# Substitutions in a minibinder against glutathione S-transferase

Target, glutathione S-transferase from Pseudomonadota: MTTLVIGNKALSSWSMRPWVMMRTLGLTFDERLIRLDEPETRASIKDESPSGLVPCLIEEDGTTVWDSLAILEYLNDTRGGVWPEDGALRVHARCASAEMHSGFSSLRGTWPMDLTTEGARLAVPFGVRRDLARIFTLWSEALSRSAGPFLYGEFCGADAMFAPVVTRIKTYGPVAMPKACEDYLETVWTCPAVTEWRAGAAKEIEAGWYPR

Starting binder, 70 residues: MSSIMRQAEMIRERLERMQRNGYEWEPRYDETPEAVRENAAELVEELEEEYPDDEEARRLVREVRAVLAS

Predicted starting complex, target first:
């Protein structure tokens, strides 16, 4: 049985990416959840992940893939269906995914993923506004080329990579954006895989993992 | 409290947690400690510009800068 090692569903943006992709693909896997912000967290992750990070995919034969984008490429190589079939859309999807993977530090550093809160209505600091403007440009380009409802038509690796951005906007926003991006955000927020992830985060909250 | 002050408190708490861990990466930190420190510096500059005479804003700016200087 394939195992996916993840962090808290309310908190771990990087874990969300491969998880929602694997659920969308209909893959059967065991999830191994390591609670973040515990005295043993770092040791537990190091025991299971070469990078000391989550997420980490582990096959029955011991094959280990420890980076969220690398996991998506591995799944495409071994299961298929992660990237668009159309070559031009696939190029754009991979570029946008790589940019999301390596960039947007103001957004990621200022608005961390936190599904314990929705609709905080924070002012948008300059660095966050700048990063979101680039993201909405990428989303608009993808949507105009594909006609939606996801960035490149059907849910693909790029949507998985950007799913945490959707959650950040839901937590700290609302944020003004083009109508097509607003529709896309709602499409991702309510899609089956993201809905299941959010239900998992709700169970964490119900279990008292985030005391007030 | 203003929404930008709420964000500054959040980032101060995040910086303090990072400092206690020796700035080692943790999965909760969506970004490198270096980038988070840069973001914090920029955010308190914004806070200082928007609320130059607000006592709580000035205190929060000093608190964040003290963490960044340590």
């Amino acid at each position: 049985m394939t195992t996916l090692v993840i962090g808290n569903k309310a908190l771990s943006s990087w874990s969300m990416r491969p998880w929602v992709m694997m659920r969308t693909l209909g893959l059967t896997f065991d999830e191994r959840l390591i609670r973040l912000d515990e005295p043993e967290t770092r040791a537990s992750i190091k025991d299971e992940s070469p990078s000391g990070l989550v997420p980490c995919l582990i096959e029955e034969d011991g094959t280990t893939v420890w980076d969220s984008l690398a996991i998506l490429e591995y799944l495409n190589d071994t299961r298929g269906g992660v990237w668009p079939e159309d070559g031009a859309l696939r190029v754009h999807a991979r570029c946008a995914s790589a940019e999301m993977h390596s960039g947007f530090s103001s957004l990621r550093g200022t608005w961390p993923m936190d599904l314990t809160t929705e609709g905080a209505r924070l002012a948008v600091p300059f660095g966050v506004r700048r990063d979101l403007a680039r993201i909405f440009t990428l989303w608009s380009e993808a949507l105009s080329r594909s006609a939606g409802p996801f960035l490149y038509g059907e849910f693909c690796g790029a949507d998985a990579m950007f799913a945490p951005v959707v959650t950040r906007i839901k937590t700290y926003g609302p944020v003004a954006m083009p109508k097509a991006c607003e529709d896309y955000l709602e499409t991702v927020w309510t899609c089956p895989a993201v809905t299941e992830w959010r239900a998992g985060a709700a169970k964490e909250i119900e279990a008292g993992w985030y005391p007030r | 409290m203003s929404s930008i002050m709420r964000q500054a408190e959040m980032i101060r708490e995040r910086l303090e947690r990072m400092q206690r861990n020796g700035y080692e990466w943790e999965p909760r930190y969506d970004e490198t400690p270096e980038a988070v420190r840069e973001n914090a510096a920029e955010l308190v500059e914004e806070l200082e510009e928007e609320y130059p005479d607000d006592e709580e804003a000035r205190r929060l700016v000093r608190e964040v800068r003290a963490v960044l200087a340590s």

The binder's first helix lies against target residues 109–112 and the target loop that carries Leu122, Ala123 and Pro125. The binder loop that follows reaches a charged region around target Asp37, Arg42, Arg108 and Arg168, and the second helix meets target Ser105 and Pro125. All structures and outcomes here are computed predictions, untested by experiment.

Each step modifies the incumbent, the best design so far. Target residues are labelled as such; all others belong to the binder.

## Step 1

The substitutions are Gln7 to Met and Asn39 to Asp. Gln7, in the first helix, hydrogen-bonds to target Trp111 and Ala123; Asn39, in the second, to the backbone of target Ser105. Predicted binding falls sharply against the starting design, which stays. The variant cannot be placed reliably, so its contacts offer no explanation.

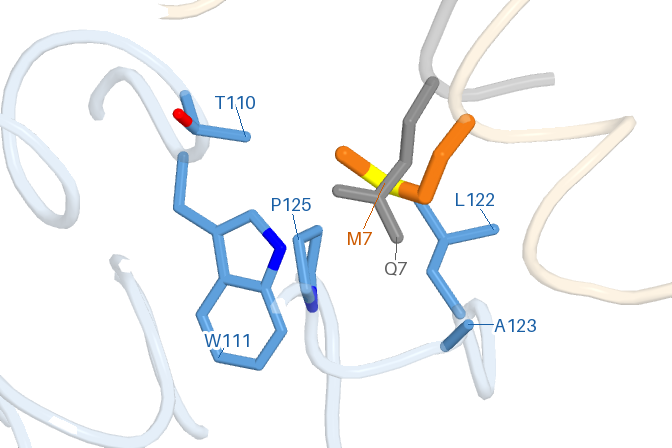
Gln7 to Met near target Trp111, Leu122 and Pro125, with the old side chain gray, the new orange and target residues blue. Only one of the repeated predictions is pictured each time, with dashes for its possible hydrogen bonds; a bond that most other predictions lack is treated as absent in the text.

## Step 2

In the loop, Pro27 to Glu replaces a residue resting on target Leu36, Ile45 and Val54, and Arg28 to Pro removes a salt bridge to target Asp37. The model expects essentially unaltered binding, and neither is kept. Glu27 meets target Trp14 and Pro28 meets target Leu36, perhaps offsetting the losses.

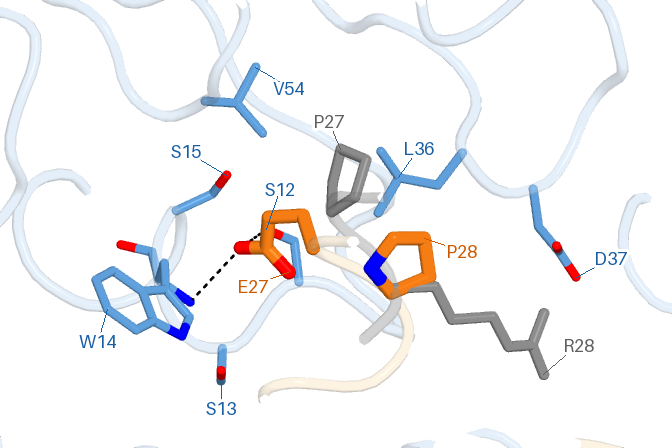
Pro27 to Glu and Arg28 to Pro near target Trp14, Leu36 and Asp37.

## Step 3

Glu31 to Ala removes a loop salt bridge to target Arg108, while Asn39 to Asp alters the partner of target Ser105. We'd expect weaker binding than the incumbent's. Asp39 hydrogen-bonds to target Ser106 and Asp30 takes over the bridge, but Glu26 loses its own to target Arg42. Neither substitution can be singled out.

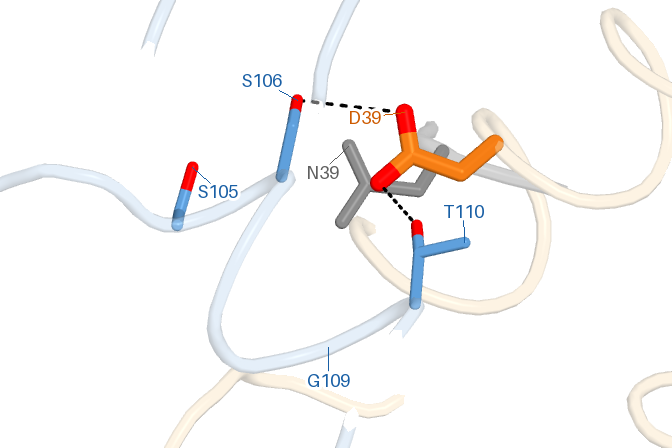
Asn39 to Asp near target Ser105, Ser106 and Thr110.

## Step 4

Arg28 to His gives up the bridge to target Asp37, and Thr32 to Val changes a loop residue with no lasting contact. The pair is predicted to strengthen binding and is carried forward. The binder shifts, with Val32 against target Ser105, Ile11 against target Thr110 and His28 free. Replacing a hydroxyl with a methyl may favor this packing.

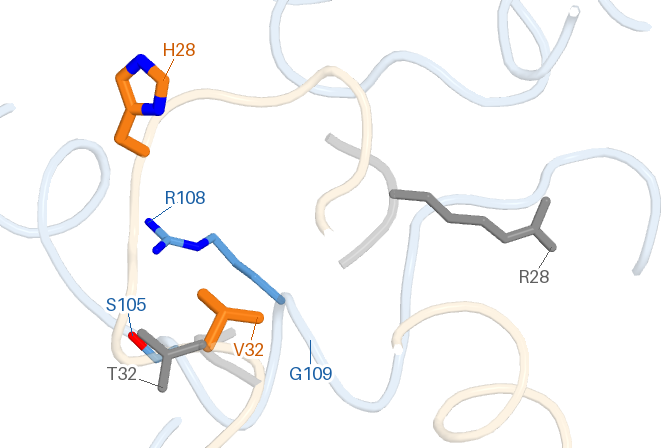
Arg28 to His and Thr32 to Val, with target Ser105, Arg108 and Gly109 and the old binder overlaid on the new pose.

## Step 5

Tyr29 to Phe comes with Asn39 to Asp. Tyr29, in the loop, has no steady partner; Asn39 now hydrogen-bonds to target Thr110 and Gly127. The modelled interface is less stable, so both are dropped. Phe29 meets target Ser105 and Arg108, and Asp39 adds a bond to target Ser106. These gains don't explain the decline, though Ser3 loses its backbone pairing with target Ala123.

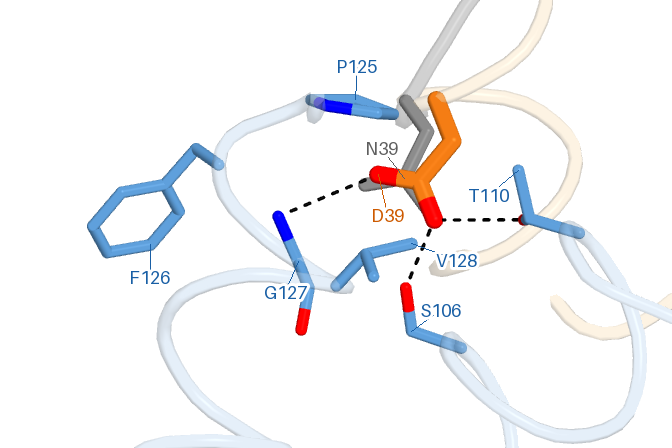
Asn39 to Asp near target Ser106, Thr110 and Pro125.

## Step 6

Tyr23 to Arg changes a loop residue that grazes target Arg42, and Asn39 to His changes the partner of target Thr110 and Gly127. Together they badly hurt computed binding, and no dependable pose emerges. Charge repulsion at 23 or crowding at 39 could be responsible.

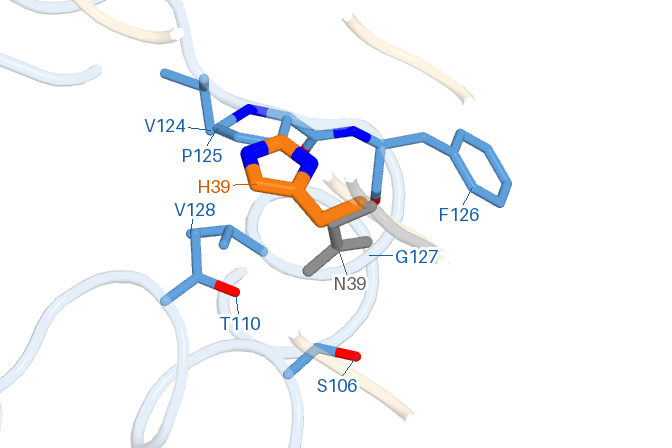
Asn39 to His, overlaid on the earlier pose near target Ser106, Thr110 and Pro125.

## Step 7

Tyr29 to Ser shortens a side chain without steady contacts, and Val32 to Ser replaces one lying on target Ser105. Predicted binding goes down. The binder moves, and the backbone of Ser29 bonds to target Trp14, but Ser32 holds nothing, suggesting that valine's packing matters.

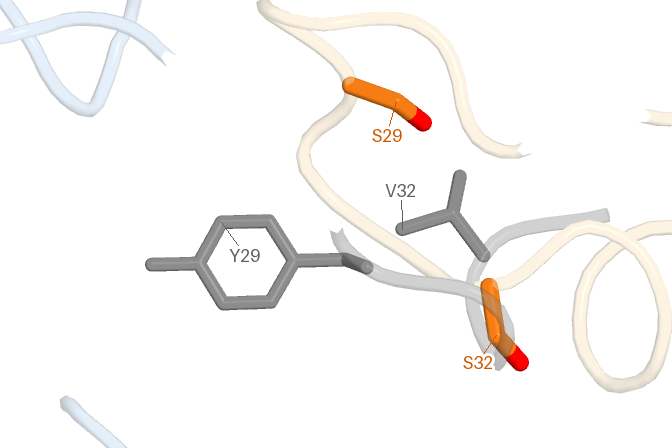
Tyr29 to Ser and Val32 to Ser, overlaid in the new pose, with no target residue close enough to draw.

## Step 8

Val32 to Thr restores the original residue beside target Ser105, and Arg59 to Glu reverses a third-helix charge with no steady target contact. The model expects diminished binding. The pose shifts, and both Thr32 and Ala35 lack contact with target Ser105. Threonine and valine are similar in shape, so polarity at 32 is the likelier cause, although Glu59 may contribute.

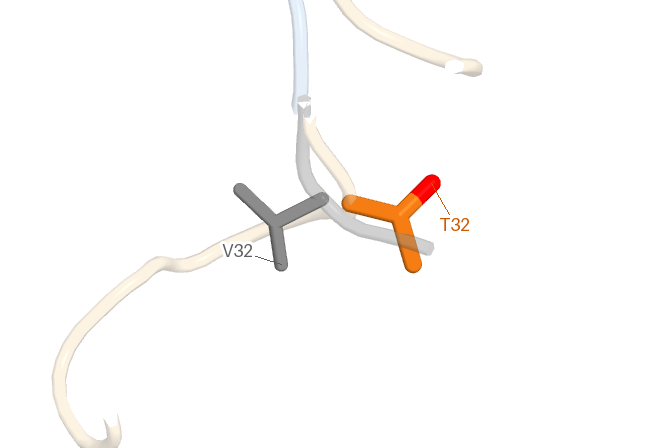
Val32 to Thr, overlaid in the new pose, with no target residue within drawing range.

## Step 9

Trp25 to Tyr and Val32 to Glu replace loop residues touching target Leu36 and Ser105, respectively. We'd expect this variant to bind more weakly than the incumbent. Tyr25 only brushes target Leu53, and Glu32 finds no partner in the shifted pose, again consistent with position 32 disfavoring polar groups.

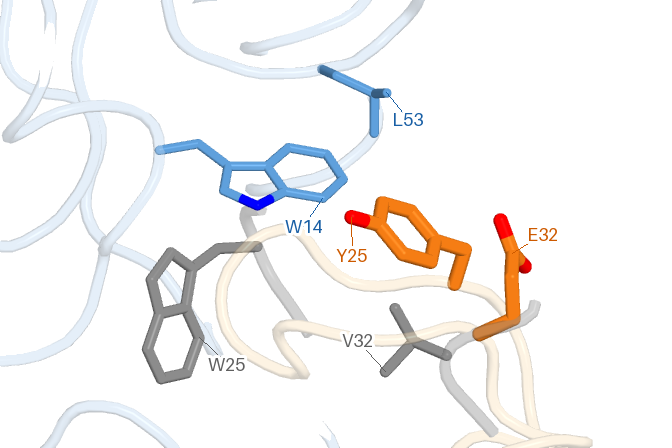
Trp25 to Tyr and Val32 to Glu, overlaid in the new pose, with target Trp14 and Leu53.

## Step 10

Glu24 to Asp shortens an acid near target Asp37, and Glu31 to Ala removes one that now only skims target Ser102 and Ser105. The prediction is stronger binding, and both join the incumbent. Asp24 lightly touches target Arg42, Ala31 is free, and Asp30 gains salt bridges to target Arg108 and Arg168. Reduced repulsion may let the loop settle. Ala31 was part of a loss in step 3, but there it removed a salt bridge and had a different companion.

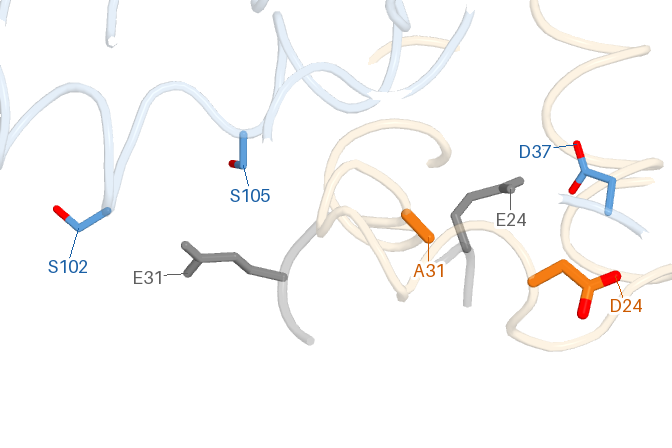
Glu24 to Asp and Glu31 to Ala, with target Asp37, Ser102 and Ser105.

## Step 11

Gln7 to Lys replaces the hydrogen-bond partner of target Trp111, and Val32 to Leu enlarges the residue on target Ser105. The predicted interface is far less stable, with no trustworthy placement. A charge among nonpolar target residues, excess bulk at 32, or both could account for this.

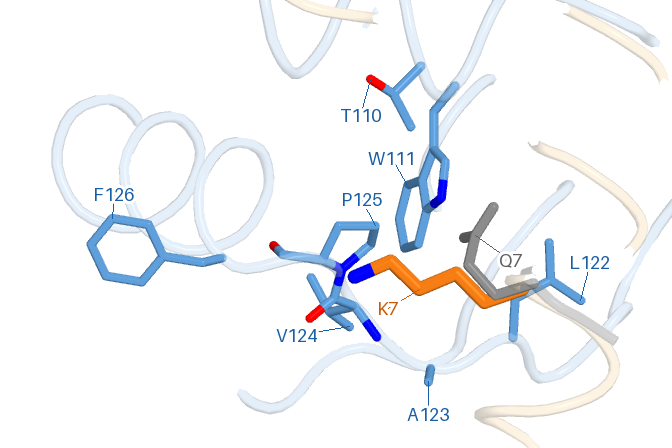
Gln7 to Lys, overlaid on the earlier pose near target Trp111, Leu122 and Pro125.

## Step 12

Val32 to Thr and, in the second helix, Ala35 to Tyr alter two residues seated on target Ser105. They hurt computed binding severely. Tyr35 keeps that contact, Thr32 loses it, and the first helix loosens around target Ala123. The large ring may compound the cost of a polar residue at 32.

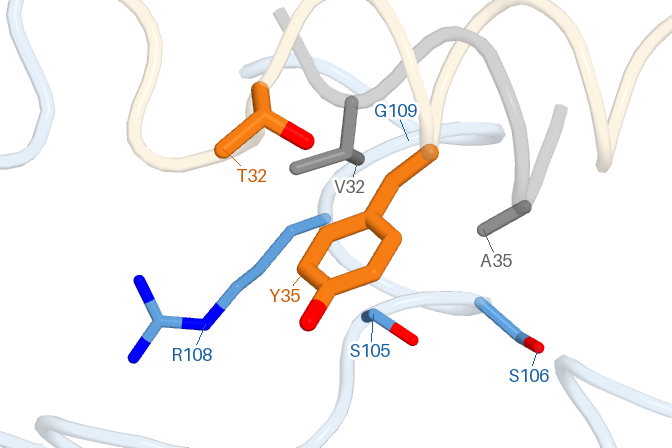
Ala35 to Tyr and Val32 to Thr near target Ser105, Ser106 and Arg108.

## Step 13

Asp30 to Lys reverses the loop charge that bridges target Arg108 and Arg168, and Ala35 to Gly removes a methyl from against target Ser105. Predicted binding drops steeply. The binder shifts, leaving Lys30 unpartnered and Gly35 scarcely reaching target Ser106. The arginines probably repel lysine, and glycine may weaken the helix.

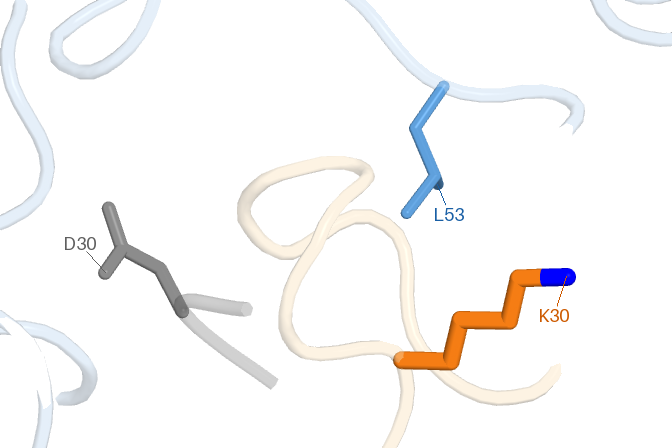
Asp30 to Lys, overlaid in the new pose, with target Leu53.

## Step 14

Gln7 to Met and Asn39 to Asp are applied to the current incumbent, where Gln7 hydrogen-bonds to target Trp111, and Asn39 to target Thr110 and Gly127. The model expects improved binding, and both are kept. Met7 nestles among target Trp111, Leu122 and Pro125, a nonpolar patch that should suit it. Asp39 bonds to target Ser106 and Thr110, whose hydroxyls are natural partners for a carboxylate. The same pair fares far worse in step 1, so its value appears to depend on the intervening loop substitutions.

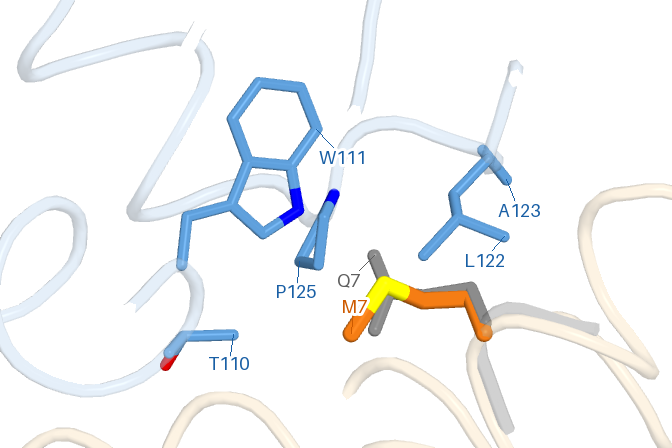
Gln7 to Met near target Trp111, Leu122 and Pro125.

## Step 15

Arg14 to Thr shortens a first-helix residue that bonds to the backbone of target Gly109 and lies on target Pro112. Asp30 to Glu lengthens the acid held by target Ser13, Trp14, Arg108 and Arg168. We'd expect much weaker binding. In the shifted pose, Thr14 hardly reaches its partners and Glu30 has none, so charge alone may be insufficient at 30.

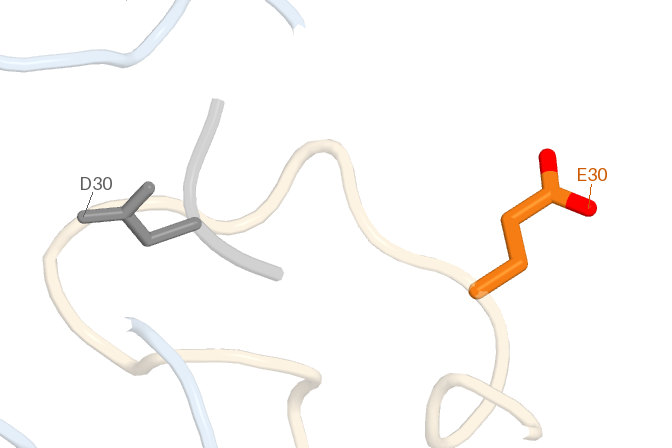
Asp30 to Glu, overlaid in the new pose, with no target residue near enough to show.

## Step 16

Ile4 to Leu and Asn21 to His sit at opposite ends of the first helix; Ile4 touches target Ala123, while Asn21 has no regular partner. The pair is predicted to weaken binding. Leu4 keeps the contact and His21 reaches target Asp37, but the binder moves. The likely cost is Ile11 leaving target Thr110 and Arg14 losing its bond to target Gly109.

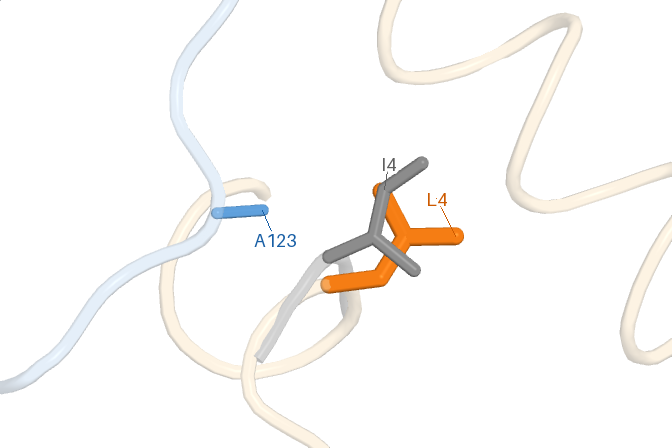
Ile4 to Leu beside target Ala123.

## Step 17

Arg14 to Asn changes the partner of target Gly109 and Pro112, and Asn21 to His changes an unengaged residue. The modelled interface is much less stable. Asn14 retains both contacts and His21 meets target Asp37, yet Ser3 and Ile4 come away from target Ala123. The new contacts may be made at the expense of the helix's position.

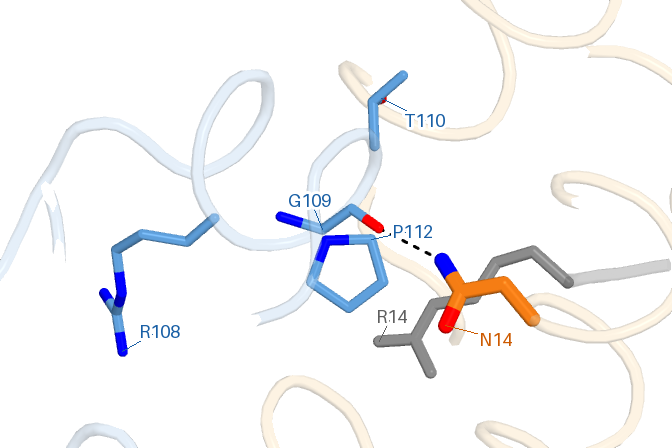
Arg14 to Asn near target Arg108, Gly109 and Pro112.

## Step 18

Asn21 to His accompanies Pro27 to Gly. Asn21 is free, whereas Pro27 fits against target Leu36, Ile45 and Leu53 and pairs its backbone with target Val54. The substitutions greatly hurt computed binding. His21 hydrogen-bonds to target Asp37 in a shifted pose, and Gly27 merely grazes target Leu53. Lost packing and rigidity are plausible causes, although every His21 variant also shifts.

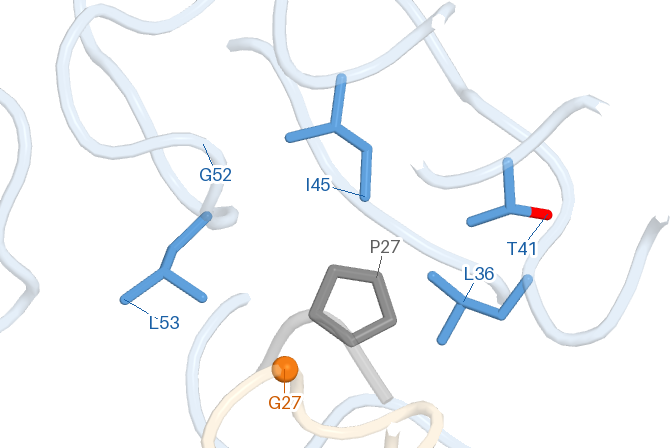
Pro27 to Gly near target Leu36, Ile45 and Leu53.

## The best design and what the target wants

The step 14 design is the overall best, with predicted binding far better than the start's. It carries Gln7 to Met, Glu24 to Asp, Arg28 to His, Glu31 to Ala, Thr32 to Val and Asn39 to Asp.

Final binder: MSSIMRMAEMIRERLERMQRNGYDWEPHYDAVPEAVREDAAELVEELEEEYPDDEEARRLVREVRAVLAS

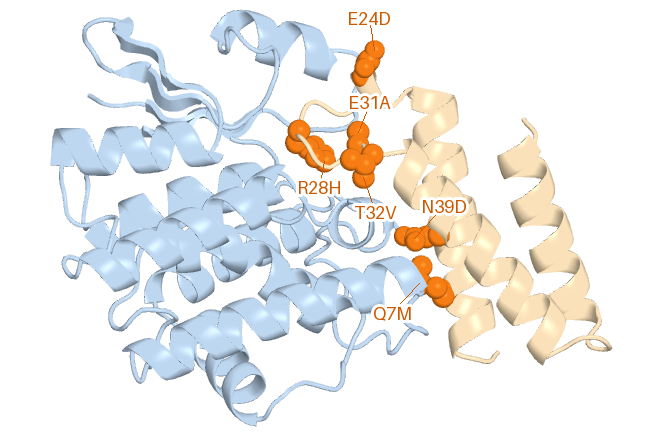
The final complex, with the target pale blue, the binder pale orange and side chains that differ from the start as orange spheres.

Because substitutions come in pairs, preferences at single positions are inferences. In the first helix, the predictions favor Ser3 and Ile4 against target Ala123, nonpolar Met7 among target Trp111, Leu122 and Pro125, and long Arg14 reaching target Gly109. In the loop, they favor Pro27 on the hydrophobic patch around target Leu36, a short acid at 30 between target Arg108 and Arg168, and the smaller Asp24 and Ala31. Compact, nonpolar Val32 and Ala35 suit target Ser105. Asp39 suits target Ser106 and Thr110, but helps only alongside Met7 and the revised loop.

The predictions disfavor variants with polar residues at 32, lysine or glutamate at 30, lysine at 7, shorter residues at 14, histidine at 21 or 39, added bulk at 32 or 35, and glycine at 27 or 35.